# A nanobody against a Chloroflexota hemerythrin-like protein

The binder, a 117-residue nanobody, covered a helical face in the C-terminal half of a hemerythrin-like domain-containing protein from Chloroflexota, a surface mixing nonpolar and charged side chains. All structures and binding effects here were computed, and none was measured.

Target sequence: MKEAMLDLINQILAEHAMVRQNTDDLEKTAHDVDLASQLEAAKGKVAHGEIPHQSVISDLNAVMAKFEGRLKVHFDREEALLKDALNRPEGQMYASAIEVLRVEHAELMSRIAQLREKIAEINAPELTPEARRNKAEALRIFLAQTRSILEDHADRETLLFEKIRNMLSVK

Starting nanobody: QVQLQESGGGLVQPGGSLRLSCAASGSTFSFYVMGWYRQAPGKQRELVAAITSHGFAVYADSVKGRFTISRDNAKNTVYLQMNSLKPEDTAVYYCTAYTSGERLMYWGQGTQVTVSS

Predicted starting complex, target first:
């Protein structure tokens, strides 16, 4: 149904703002962990047996889980829309662009898996404060790169969905 | 506007190798997702390999382990190393560039690859 596809497109485009906000929340929390780890490293070695800044790391895990879940649902909805567009004769002209967007989804999901691994590394109890600081910094840098990739993807996707929406509206 | 020029195609025996090159001109290559598509006679075009601007590569199942896509952003060039070639790899190979600009997809003119004894 054409109206159903138009409604889905509008919903997906609105979800881009929520995905950006979830990414902002994740970056803020990763920054808090980086700052906490920098302070820990600056104090030098102290008696161990405790994972420092556990509440900040716990917050990071929670925000990461929310981000991953929402991003996966968002991509699944986008791919369902794109599949429906290809089932229409006028949508076949976008087939190659649609394939590229799916490649970009695969890249982002690979980076999500790597983000989870990097967060788990920071939480390892045997790390020295300096090692934890280095991993927290690496996580923040990796996340910033991932956000940039996600934003570039969202921009290209918006252009494609706008073209599909216009195609459906002309008829 | 991006212009794409493929080279490196030709006739090769089964089991042989070819390296395709695609030179891009006109615009900022480093922001594009680059790809290789192929079309055999009587068949639809299919994605063979793609590489994102960040170096993430994907492959069609039929070429995994035999083909390698790479890019050199300094030379504005994307490559497809094709090893262990089979007769079913015979096709016209097209270089592509995906952009968020006014055009979503740019296509080269194509280069013929023929695998025959």

Numbering is sequential along each chain rather than by an antibody scheme. Mutations were always in the binder, and each round was compared with the reference, the best design up to then.

## CDR3 and CDR2 on the helical face

In round 1, Y to W at position 98 and L to M at position 104 shifted predicted binding very unfavorably. Binder Y98 had rested against target A97, V100, L101 and R156, and binder L104 against target A97, L160 and K163. The variant could not be placed reliably, and neither CDR3 mutation could be blamed alone.

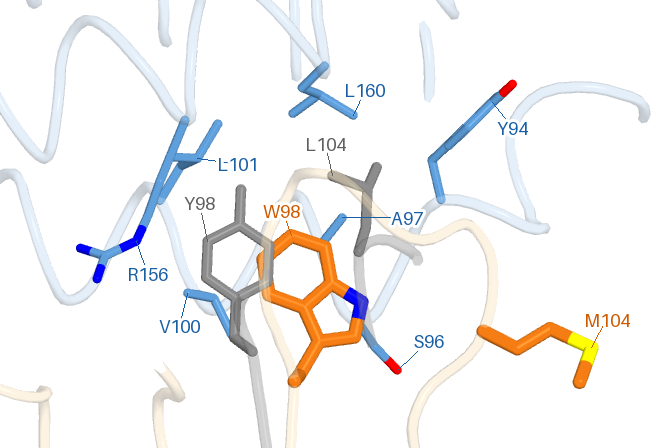
Y to W at 98 and L to M at 104 near target A97, V100 and L160, with old side chains gray, new ones orange and target residues blue. Each close-up shows one of several predicted models, with close polar atoms joined by dashes; the discussion ignores those that don't recur across predictions.

In round 2, the model suggested that H to R at position 54 had little effect on binding. The CDR2 histidine had hydrogen-bonded to target E107; arginine formed salt bridges with E104 and E107 and still touched I149. However, the pose shifted and binder T52 lost its hydrogen bond to target E107, perhaps offsetting the charge pairing.

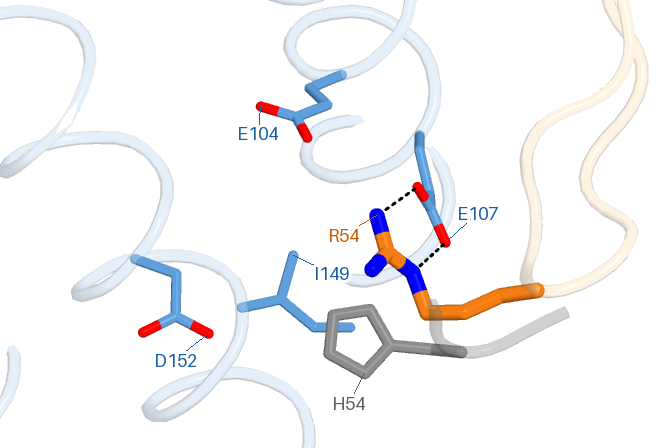
H to R at 54, with target E104, E107 and I149.

When round 3 introduced Y to R at position 98 and L to N at position 104, predicted affinity fell sharply. No dependable pose emerged. Both mutations put strongly polar groups where a ring and a leucine had covered largely nonpolar target surface, a plausible mismatch.

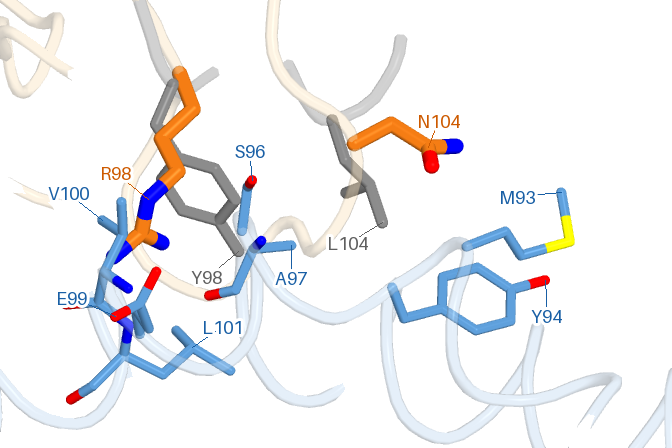
Y to R at 98 and L to N at 104, overlaid on the earlier pose near target A97, V100 and L101.

In round 4, predicted binding with Y to Q at position 98 worsened. The pose became uncertain, possibly because a flexible amide could not replace the ring's broad contact with target A97, V100 and L101.

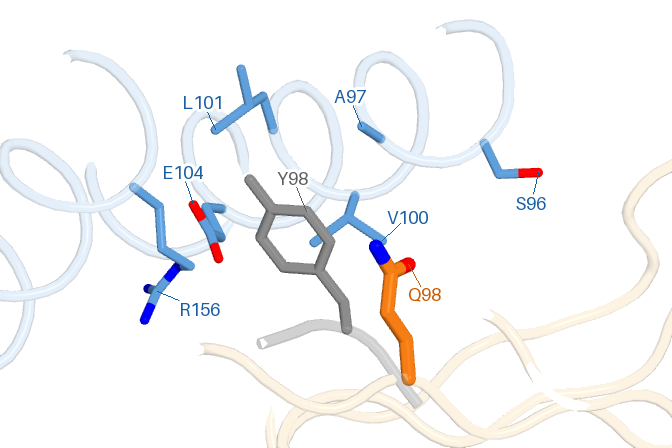
Y to Q at 98, with target A97, V100, L101 and R156.

The computed effect of Y to D at position 98, in round 5, was strongly detrimental. Again no trustworthy complex formed. Aspartate is short and costly to strip of water, so it probably suited the nonpolar patch poorly, despite target R156 nearby.

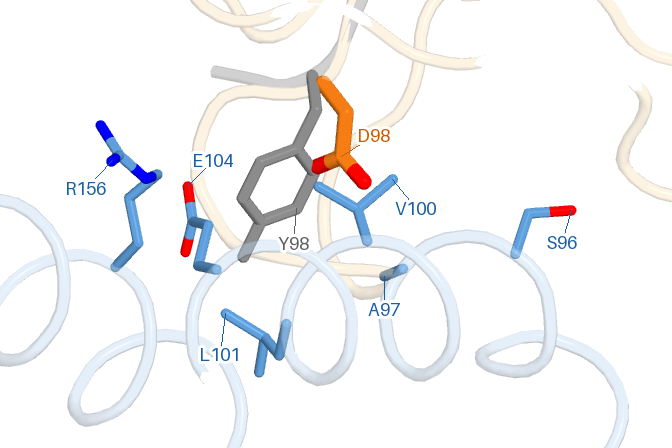
Y to D at 98, overlaid on the earlier pose near target V100, L101 and R156.

In round 6, F to T at position 56 with V to T at position 58 moved predicted binding far in the unfavorable direction. Binder F56 had lain across target A106, E107 and S110, and binder V58 against target V103. Losing a ring and adding polarity may together explain why no reliable pose remained.

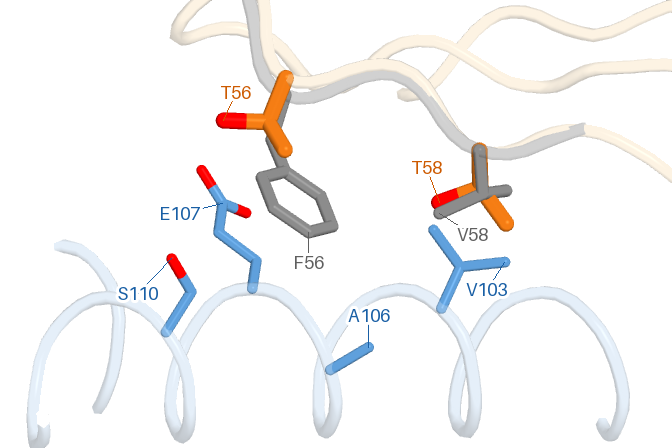
F to T at 56 and V to T at 58, overlaid on the earlier pose near target V103, A106, E107 and S110.

In round 7, according to the model, R to L at position 103 likely enhanced binding. The CDR3 arginine had made no lasting contact, whereas leucine settled against target L160 and K163. It probably gained nonpolar contact while removing a positive charge near that lysine. This design became the reference.

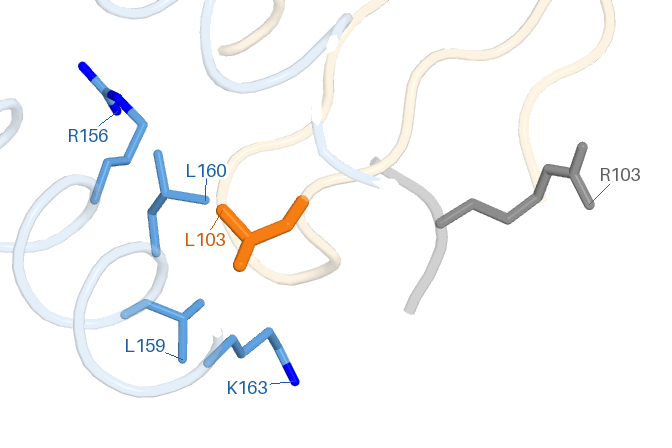
R to L at 103, with the old binder overlaid on the new pose near target L160 and K163.

When round 8 put Y to W at position 98 into this reference, predicted affinity dropped. Tyrosine now contacted target A97 and V100; tryptophan kept both and added R156. The contacts did not explain the loss, though the larger ring may have fitted less comfortably.

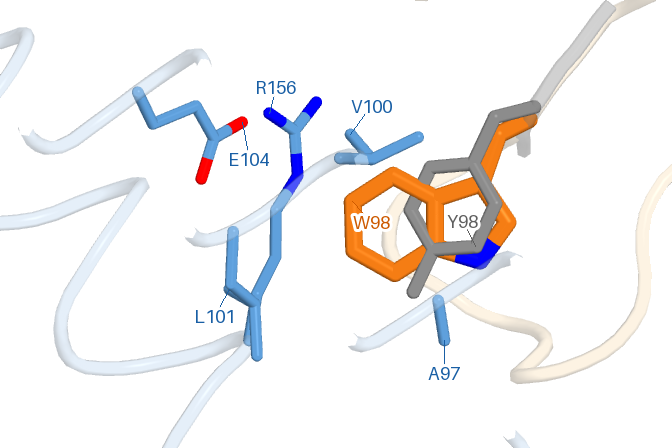
Y to W at 98, with target A97, V100 and R156.

In round 9, modelled binding with H to K at position 54 and F to D at position 56 worsened greatly. The CDR2 contacts with target A106, E107, S110 and I149 gave way to an uncertain pose. Aspartate may have been repelled by target E107, but neither mutation was tested alone.

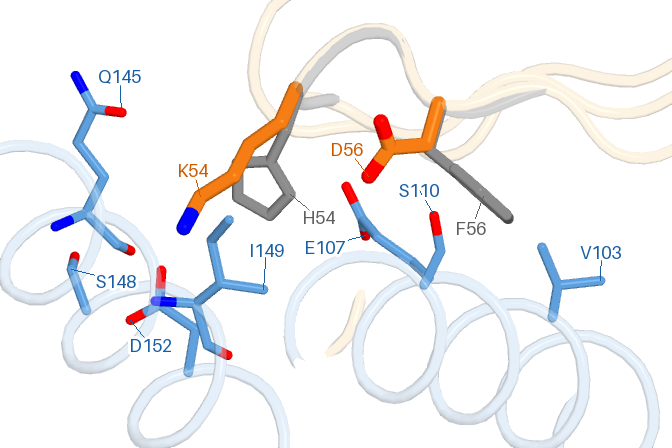
H to K at 54 and F to D at 56, overlaid on the earlier pose near target E107, S110 and I149.

The predicted effect of round 10, F to Y at position 56 with S to K at position 100, was detrimental. Tyrosine preserved the contacts with target A106, E107 and S110. Binder S100 had leaned on target R156, which lysine only grazed, perhaps because like charges repel. Framework L47 also lost contact with target E99.

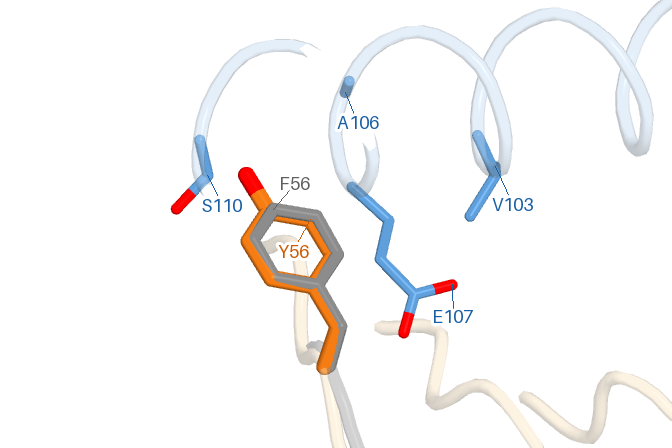
F to Y at 56, with target A106, E107 and S110.

## CDR1 and the neighboring loops

In round 11, Y to S at position 32 and Y to F at position 98 shifted predicted binding favorably. Binder Y32 had lacked a stable contact, while serine brushed target V100, E104 and R156. Phenylalanine stayed on target A97 and V100, and binder L47 lost contact with target E99. Less bulk at 32 or a less polar ring at 98 could have helped; both mutations entered the reference together.

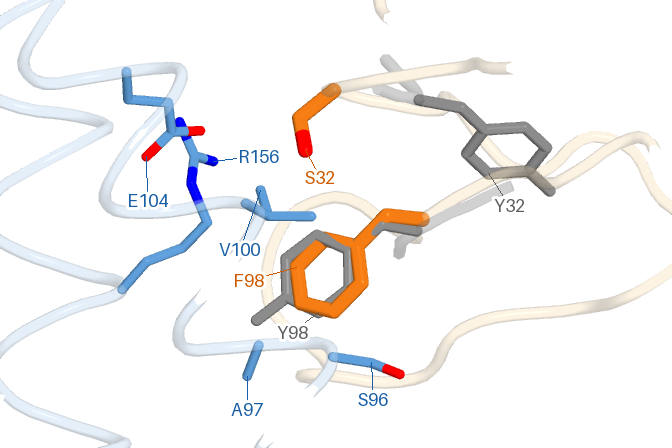
Y to S at 32 and Y to F at 98, with target A97, V100, E104 and R156.

In round 12, the model indicated that F to Y at position 56 likely made no real difference to binding. Either ring covered target A106, E107 and S110, although binder L103 lost a contact with target A97. This hinted that the lysine had caused round 10's loss, though the reference had since changed.

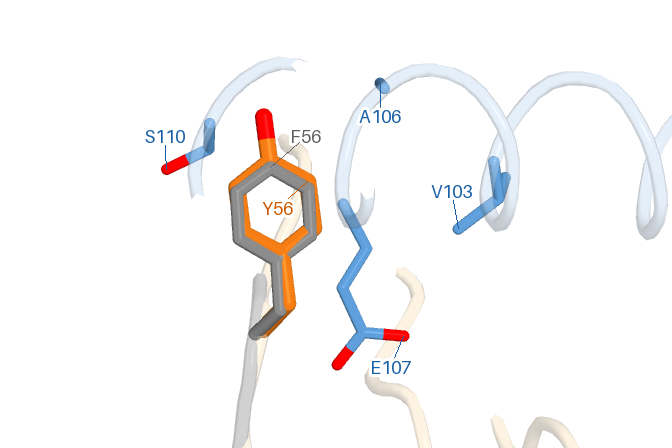
F to Y at 56, with target V103, A106, E107 and S110.

When round 13 introduced V to N at position 33 and S to G at position 100, predicted affinity held. Asparagine met target V100 as valine had. Glycine, like serine, skimmed target R156, and also brushed L159, while binder L47 regained target E99. The reference stayed.

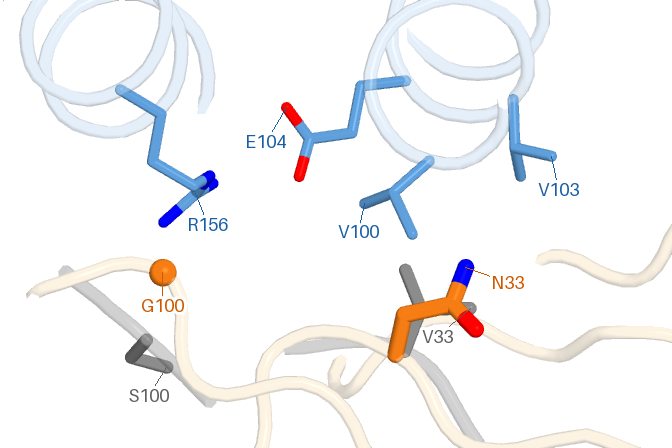
V to N at 33 and S to G at 100, with target V100 and R156.

In round 14, computed binding with S to N at position 30 was essentially unchanged. Neither side chain at this CDR1 position consistently reached the target.

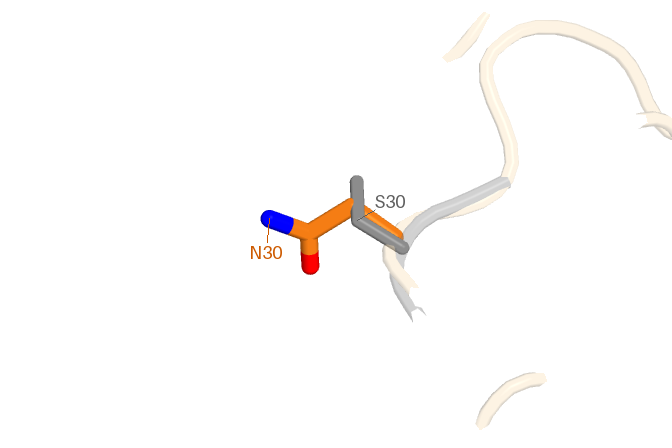
S to N at 30, with no target residue close enough to draw.

The expected effect on affinity of S to M at position 32, in round 15, was detrimental. Serine's light contacts with target V100, E104 and R156 disappeared, although binder L47 and S100 gained contact with target E99 and R156, respectively. Like the original tyrosine, methionine never settled on the target, suggesting that a small residue fitted better.

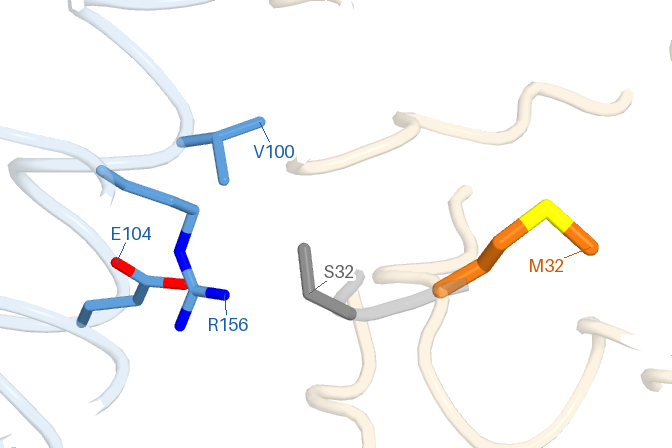
S to M at 32, with target V100, E104 and R156.

## The CDR2 and CDR3 contact patches

In round 16, H to P at position 54 and F to L at position 98 shifted predicted binding very unfavorably. Proline, unable to donate a hydrogen bond, left target E107 and I149 for D152. Leucine kept target A97 but lost V100, and binder L103 lost target A97 and K163. Both patches suffered, so the cause could not be separated.

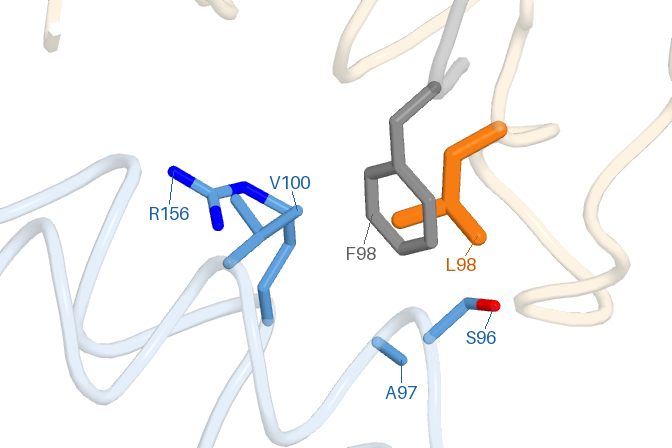
F to L at 98, with target A97 and V100.

In round 17, by the model's account, F to K at position 98 likely diminished binding severely. Lysine retained target V100 but lost A97. It probably covered the patch less well than a ring, and brought positive charge near target R156.

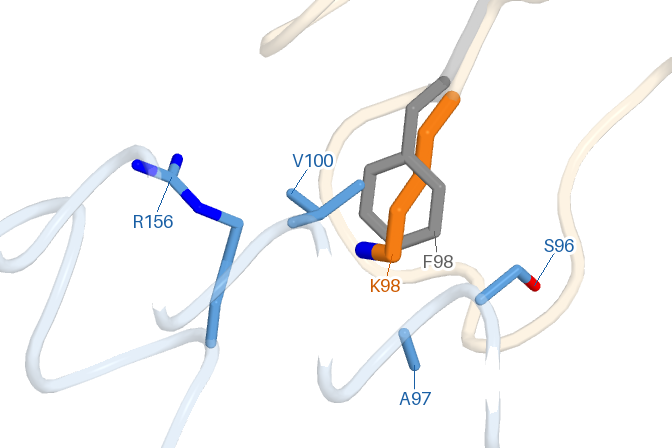
F to K at 98, with target A97, V100 and R156.

When round 18 introduced F to W at position 56 and L to Q at position 103, predicted affinity fell steeply. Binder F56 had covered target A106, E107 and S110, and binder L103 had touched target A97, L159, L160 and K163. The variant had no credible pose; extra bulk at 56, polarity at 103, or both might have been responsible.

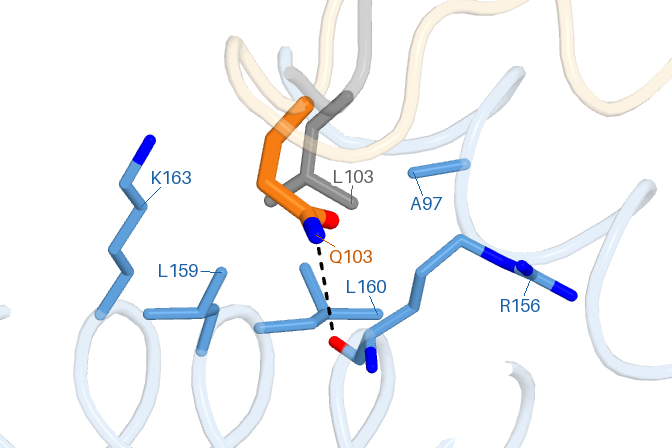
L to Q at 103, with target A97, L159, L160 and K163.

## The interface as a whole

The best design was that of round 11, carrying R to L at position 103, Y to S at position 32 and Y to F at position 98. Its interface was confidently modelled, and its predicted binding was far better than the starting nanobody's.

Final nanobody: QVQLQESGGGLVQPGGSLRLSCAASGSTFSFSVMGWYRQAPGKQRELVAAITSHGFAVYADSVKGRFTISRDNAKNTVYLQMNSLKPEDTAVYYCTAFTSGELLMYWGQGTQVTVSS

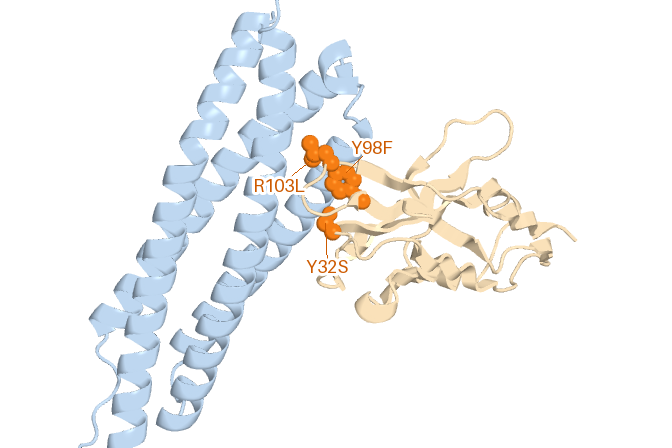
The final complex, with the target pale blue, the binder pale orange and side chains differing from the start as orange spheres.

In CDR3, the predictions favored phenylalanine or tyrosine at binder position 98, over target A97 and V100, and leucine at 103, against target L159, L160 and K163. Binder M105 also rested on target S96.

In CDR2, they favored hydrogen-bond donors at binder positions 52 and 54 facing target E107, phenylalanine or tyrosine at 56, and valine at 58 against target V103, although the evidence for these rested mostly on contacts and paired mutations. In CDR1, small serine suited position 32, while 30 and 33, the latter touching target V100, appeared to tolerate asparagine.

The predictions argued against tryptophan, glutamine or charged residues at 98, arginine at 103, methionine at 32 and, less certainly, lysine at 100 beside target R156.